# A minibinder along the sheet edge of a GNAT acetyltransferase

The starting design was a 69-residue minibinder modelled against a bacterial GNAT family N-acetyltransferase.

Target sequence: MWPDKDLSFVQLEEDVDGHHFGLYVGNVLVTVISLFVEDNRAQFRKFATLRQEQGKGYGSKLLEFTLQEAQRRGAVTVWCNARASKVAFYRKFGLQPTDSVFRKAGVDYVILEKALI

Starting binder: QNYPLRIAKLSERESQISLFHALYRDSGMSFKEFRENAKDIRDKLGGEFSVKEIIEILDDLKKEKNLKD

Here is the predicted structure of the unmutated complex.
């Protein structure tokens, strides 16, 4: 619950063996994501799609790829820190809210988690 | 369909530049205004980057993409 503890934990995972992916349409990079895998758990972060390219399925394609990569790399669980306003989007991919909620810089977040089979 | 879609692995630097480029373009601000908001950007990214790191990445972004203020 305390932000410093969460930040420290997340920063450690981010700094070690991160896998960064980008999706290109032609020569234009339109979506990015970073995947961090440690033991049997994976976290994705820094997931962003250009505003003018949102709603076209590019974010969805890259997220699906990333979840498959997490599974291929041995993760049985994937999680992320999601803005509360984005939970509905992530639920479409099987990410479900946990009891872990927090507020940072005036923004409400929830930790979402998906079991990978 | 029209343009080929491809997914590529990026270095950490490429990922950082691309993240901030996307955030800048999404902001609707001039580059100067966006850079002046580095503290807000730090907070919105959960403190993952310091203000100093954000400024360094934005300066690299400006140079690499030849952005105007």
């Amino acid at each position: 619950m305390w932000p410093d503890k969460d930040l420290s934990f997340v920063q450690l995972e981010e700094d070690v063996d991160g896998h960064h992916f980008g999706l290109y349409v032609g020569n234009v990079l339109v979506t990015v994501i970073s995947l961090f895998v440690e033991d049997n758990r994976a976290q994705f972060r820094k997931f962003a799609t250009l505003r003018q390219e949102q709603g076209k399925g590019y974010g969805s394609k890259l997220l699906e790829f990333t979840l498959q990569e997490a599974q291929r790399r041995g993760a049985v669980t994937v999680w992320c820190n999601a803005r509360a306003s984005k939970v509905a989007f992530y639920r479409k991919f099987g990410l479900q809210p946990t009891d872990s909620v927090f507020r940072k810089a005036g923004v409400d977040y929830v930790i979402l988690e998906k079991a990978l089979i | 369909q029209n343009y080929p879609l491809r997914i590529a692995k990026l270095s950490e630097r490429e990922s950082q530049i691309s993240l901030f480029h996307a955030l800048y373009r999404d902001s609707g601000m001039s580059f100067k205004e966006f850079r002046e908001n580095a503290k807000d950007i730090r907070d919105k990214l959960g403190g993952e980057f310091s203000v100093k790191e954000i400024i360094e990445i934005l300066d690299d972004l400006k140079k690499e993409k030849n952005l105007k203020d």

The binder laid its first strand along the edge of the target's sheet, with P4, R6, A8 and L10 making backbone hydrogen bonds to target G26, Y24, G22 and H20, respectively. Binder L5 and I7 reached toward the target helix bearing Y58, K61, L62 and F65. The binder's first helix set E12 and S15 against target H20, and a later loop brought E48 and F49 to target R45 and K46.

All structures and outcomes here come from computational prediction and scoring of the interface, and none was confirmed by experiment. Each step changed the incumbent, the best design up to that point, and was compared with it.

## The paired strand

The first step was K9->F, at a strand lysine that rested on target F21 and lay close to the like charge of target R73. The score was essentially unmoved, and the change was not kept. The phenylalanine still touched F21, so removing the apparent repulsion seems to have been worth little.

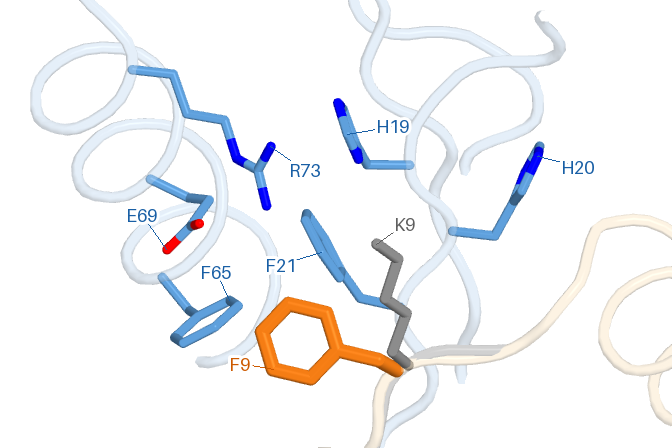
K9->F, with the old side chain in gray, the new one in orange, and target residues including F21 and R73 in blue. Each close-up shows one of several predicted models, with close polar atoms joined by dashes; the text counts only contacts that most of the models share.

Next came I7->F, where the isoleucine sat among target L23, L62 and F65. The modelled interaction was about as strong as before, and the start remained the incumbent. The ring added target K61 to those neighbors, and binder S18 picked up target L29. This hydrophobic patch apparently accommodated either side chain.

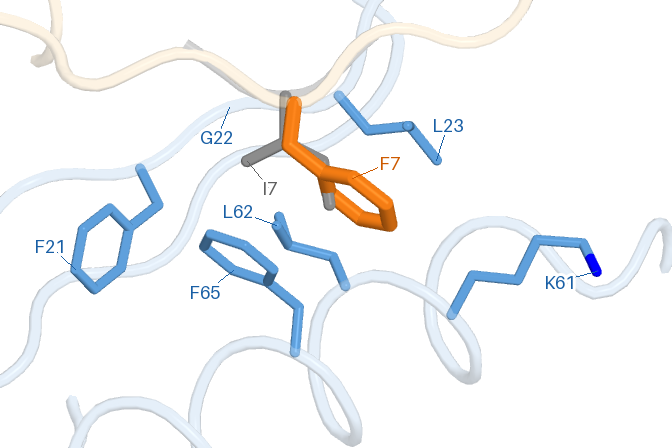
I7->F among target L23, K61, L62 and F65.

## The first helix and the loop by target R45

D26->Q changed a residue in the first helix that only grazed target L50 and R51. It made no appreciable difference and was set aside. The glutamine formed a hydrogen bond to the backbone of target T49, but a peripheral bond of this kind may do little more than replace one to water.

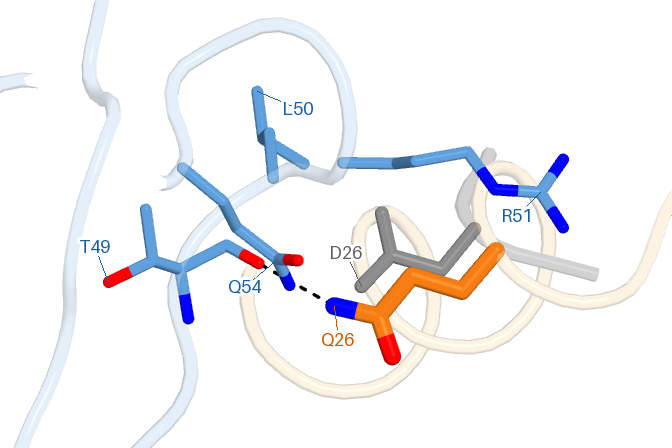
D26->Q near target T49, L50, R51 and Q54.

One step combined P4->M, E12->N and S15->H. The proline's backbone had bonded to target G26, while the other two residues leaned on target H20. The variant was inferior by the score and was dropped. All those contacts survived, and the new histidine also reached target V32 and K46, so the contacts do not explain the loss.

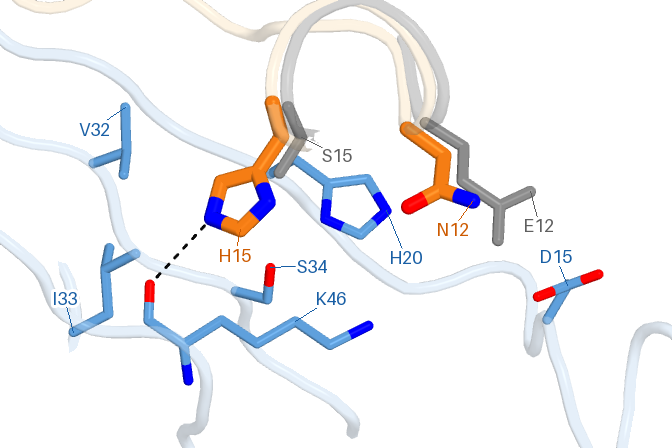
S15->H and E12->N beside target H20, V32 and K46.

E12->D, D26->G and E48->H were then made together. Binder E12 lay against target H20, D26 brushed target L50 and R51, and E48 formed a salt bridge with target R45 while touching K46. The modelled interface deteriorated severely, leaving no reliable placement of the binder. A glycine may have loosened the helix, or the shorter aspartate may have suited H20 poorly, but the effects cannot be separated.

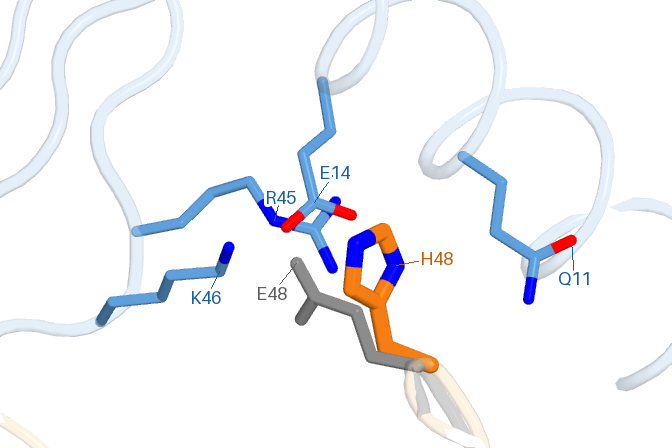
E48->H near target R45 and K46, with the variant superimposed on the earlier design's pose.

E12->D appeared again with S15->Q and D26->S, altering both helix residues on target H20 and the one skirting target L50 and R51. By the model, this design was far less likely to bind, and its position on the target was uncertain. Every variant that altered E12 had lost ground, which casts suspicion on that change, although it was never made alone.

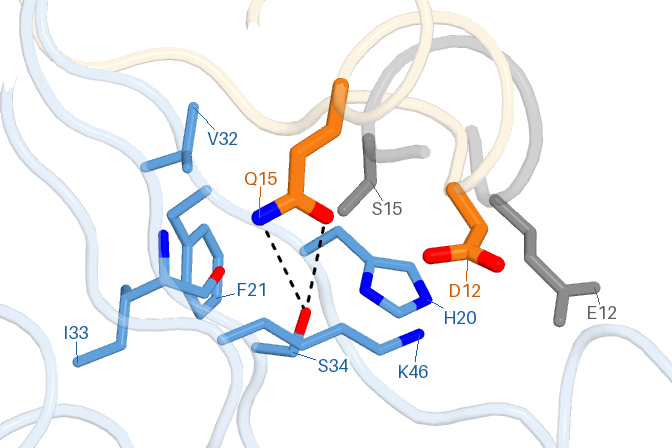
S15->Q and E12->D around target H20, V32, S34 and K46.

The next combination was S11->R, L19->F and E48->R. The serine had only glancing contact with target H20, as did the leucine with target V32 and A48, while the glutamate paired with target R45. The result was far inferior by the score, so the start still stood. There was no dependable geometry to inspect. An arginine facing target R45 and K46 could be repelled, though either other change might have contributed.

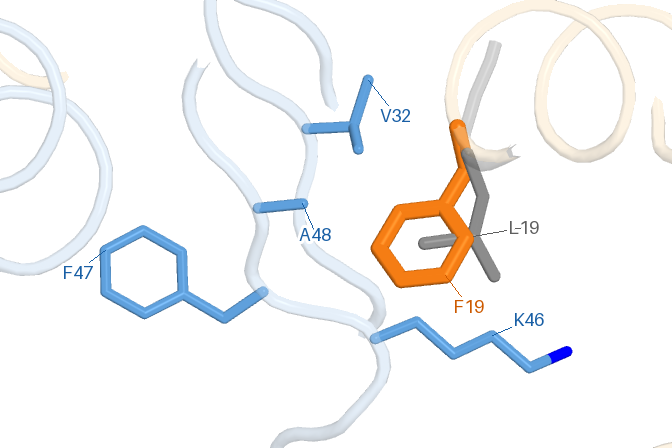
L19->F by target V32, K46 and A48, with the variant overlaid on the earlier design's pose.

I7->F was then joined by S18->L and E48->W. Binder I7 occupied the patch of target L23, L62 and F65, S18 scarcely reached target L29, and E48 held its salt bridge to target R45 alongside K46. The modelled interface improved greatly, and this design became the incumbent with all three changes.

The binder shifted on the target. Its L18 spread over target L29, T31, V32 and L50, F7 added target K61, and W48 lay against target R45. Binder L10 also gained target L29, and binder H21 gained target L50. Broader nonpolar contact along the helix is a plausible reason. Since I7->F alone had been neutral, the gain probably needed at least one of the other changes, but neither was isolated.

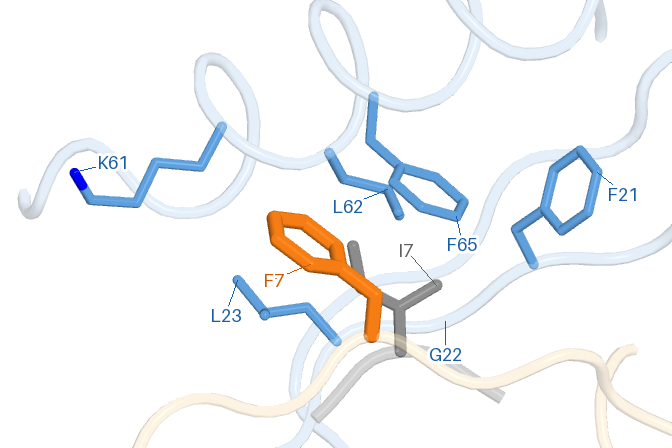
I7->F with target L23, K61, L62 and F65 around it.

## Where the strand turns into the helix

On this new background, A8->Q, L10->Q and A22->D replaced three nonpolar residues. Besides their backbone bonds, A8 had touched target Y24, and L10 had nestled among target H20, F21, G22 and L29. A22 had rested on target L50. The modelled interaction became much weaker, and the changes were discarded. The binder could not be placed with confidence, perhaps because polar groups are costly to bury against these largely nonpolar surfaces.

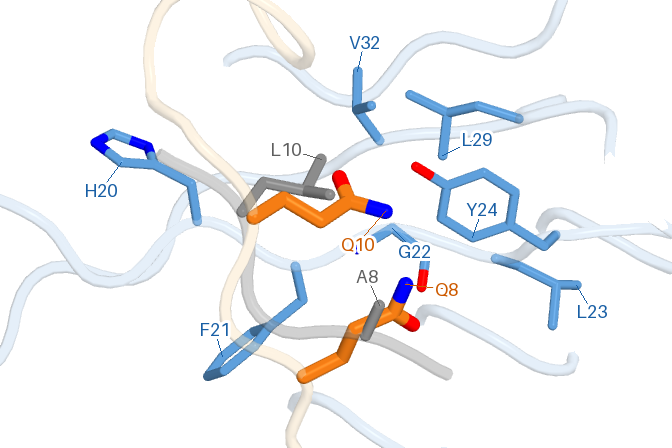
L10->Q and A8->Q near target H20, G22, Y24 and L29, with the variant superimposed on the earlier design's pose.

E14->F was a single change at a helix glutamate that barely met target L29. It left the design far less likely to bind, by the model, and was not retained. No trustworthy arrangement emerged, and so marginal a contact does not explain so large a loss. The glutamate may matter to the binder's own helix.

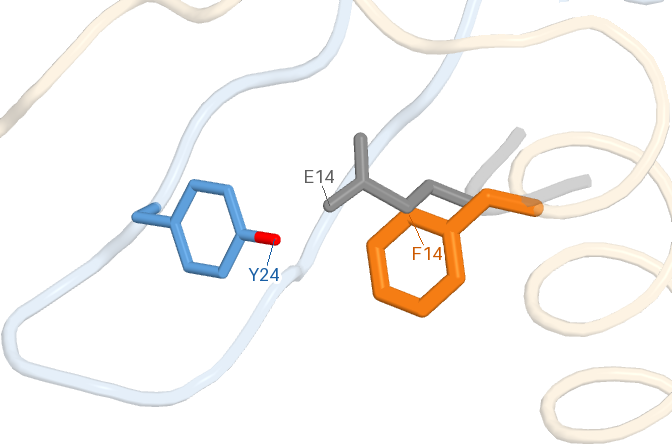
E14->F shown with target Y24.

Q16->N shortened a helix side chain that had no consistent contact with the target. This variant was superior by the score and took over as incumbent. The asparagine only brushed target K46, too little to account for the gain, though a subtle adjustment of the helix is possible.

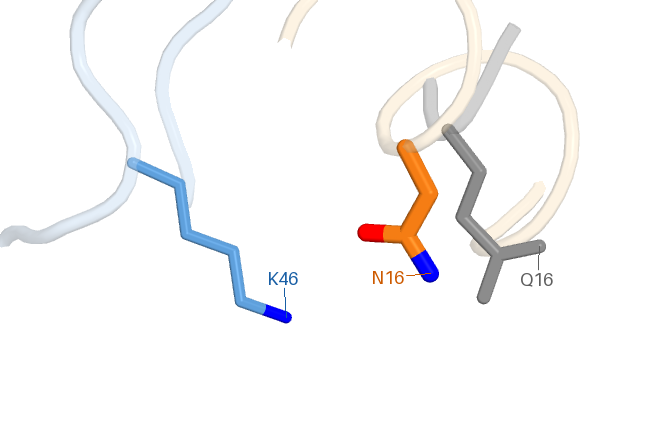
Q16->N shown with target K46.

Back on the strand, A8->V enlarged the alanine that bonded to the backbone of target G22 and touched Y24. The modelled interface deteriorated, and alanine stayed. Valine kept both interactions and also pressed on G22, while binder Y3 gained target G26. Although valine generally suits strands, its branched side chain may have crowded this spot.

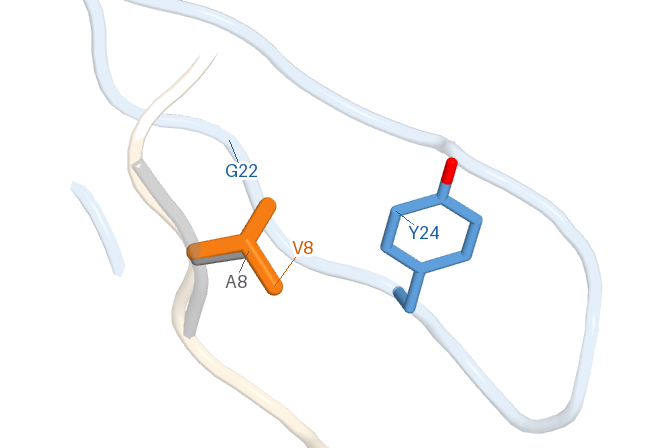
A8->V against target G22 and Y24.

## The helices and the surface around target K46

E53->L altered a residue in the binder's third helix with no lasting target contact. The score stayed about level, and the incumbent was unchanged. The leucine found no steady partner either, as would be expected outside the interface.

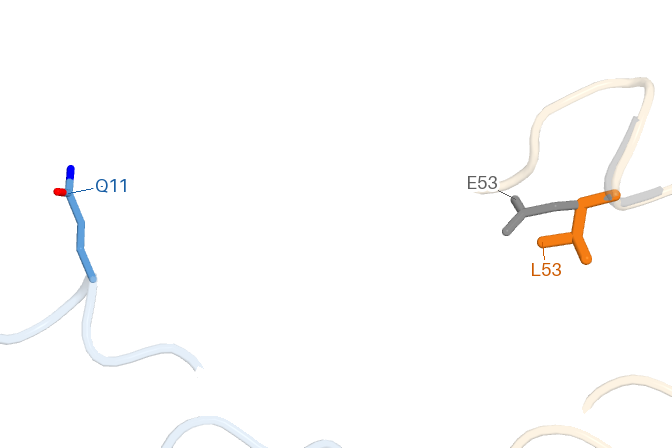
E53->L shown with target Q11.

L19->Y replaced a leucine in the first helix that by now lay against target K46. The modelled interaction got stronger, and the change was carried forward. The tyrosine covered both K46 and target A48, and binder S15 gained a hydrogen bond to K46. The ring probably offered a broader surface to the lysine's aliphatic stem. The earlier loss involving L19->F, made with other changes on a different background, was thus a poor guide to aromatics here.

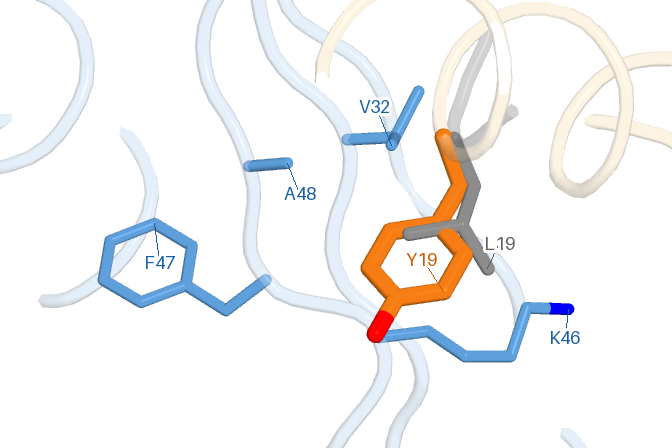
L19->Y beside target V32, K46, F47 and A48.

## The sheet face around target L29

L10->F changed the leucine seated among target H20, F21, G22 and L29. By the score this design was far inferior, so leucine was kept. The phenylalanine preserved the backbone bond to H20 but traded G22 for target Y24, and the binder moved. Its L18 lost target T31 and V32, and its S15 switched from target K46 to S34. New contacts from binder K9 to target F21 and binder Y19 to target V32 did not compensate. The ring was probably too bulky and displaced the helix.

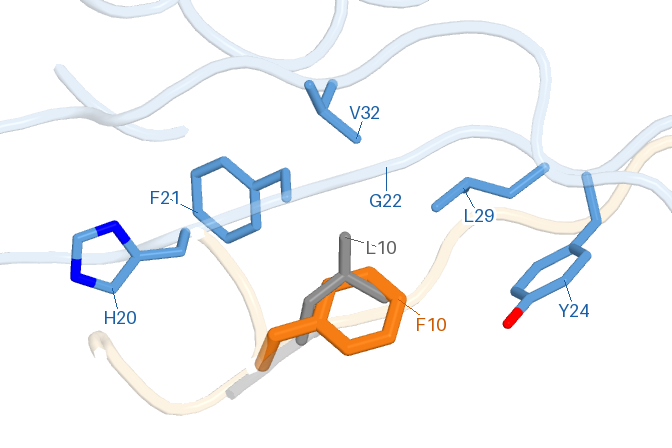
L10->F among target H20, F21, G22, Y24 and L29.

L18->Q, D26->A and W48->E were made together. The leucine had covered target L29, T31, V32 and L50, the aspartate now bonded to target Q54, and the tryptophan rested on target R45. By the model, the variant was about equally likely to bind, and the incumbent held.

The glutamine stayed on target L29 and V32 and bonded to the L29 backbone, while the alanine's backbone bonded to target R51. The glutamate restored the salt bridge to R45 and contact with K46, and binder S15 exchanged target K46 for S34. Polar interactions may have offset the lost packing. Binder L18 and W48 were evidently replaceable in this combination.

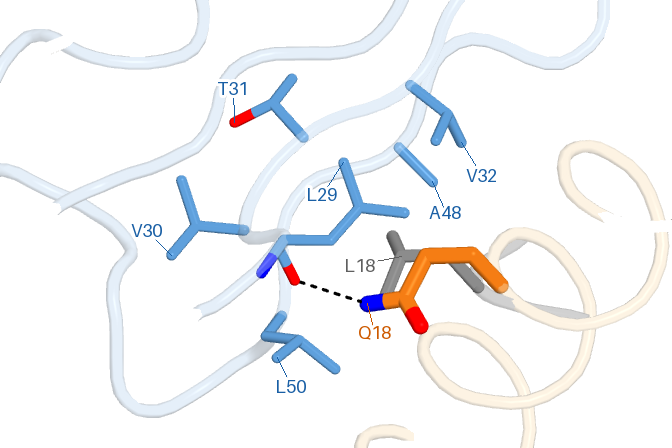
L18->Q over target L29, T31, V32 and L50.

## The interface as a whole

The best design carried I7->F, Q16->N, S18->L, L19->Y and E48->W. It was far superior to the start by the score, and its interface was predicted with confidence.

Its sequence: QNYPLRFAKLSERESNILYFHALYRDSGMSFKEFRENAKDIRDKLGGWFSVKEIIEILDDLKKEKNLKD

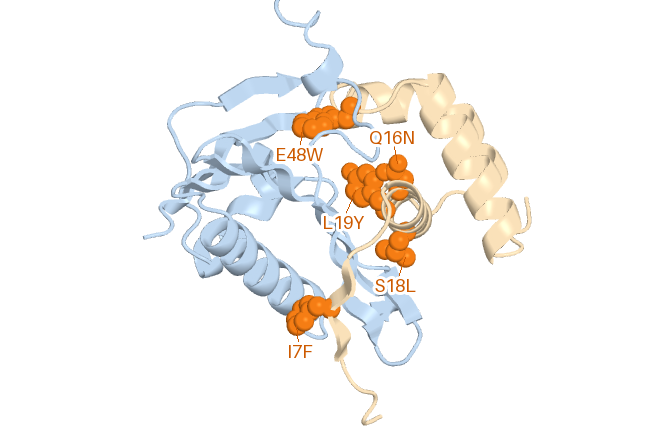
The whole final complex, with the target in pale blue, the binder in pale orange, and side chains that differ from the start as orange spheres.

The predictions favor a binder strand that pairs with the target's backbone from H20 to G26 through binder positions 4, 6, 8 and 10. They favor a small alanine at 8 and leucine at 10, with L5 and either isoleucine or phenylalanine at 7 facing the target's helix.

Along the binder's first helix, the preferred arrangement has E12 and S15 on target H20, and H21 and A22 on target L50. Target K46 is surrounded by hydrogen bonds from binder S15 and N16 and the rings of binder Y19 and F49. Position 18 appears to need enough reach for target L29 and V32, which leucine supplied, as did glutamine alongside other changes. Position 48 can meet target R45 with tryptophan or glutamate.

The predictions argue against extra bulk at binder positions 8 and 10 and against phenylalanine at 14. Less certainly, because those changes came in groups, they disfavor replacing E12 or S15, putting polar side chains at 8, 10 and 22, and placing arginine at 48 opposite the target's positive charges.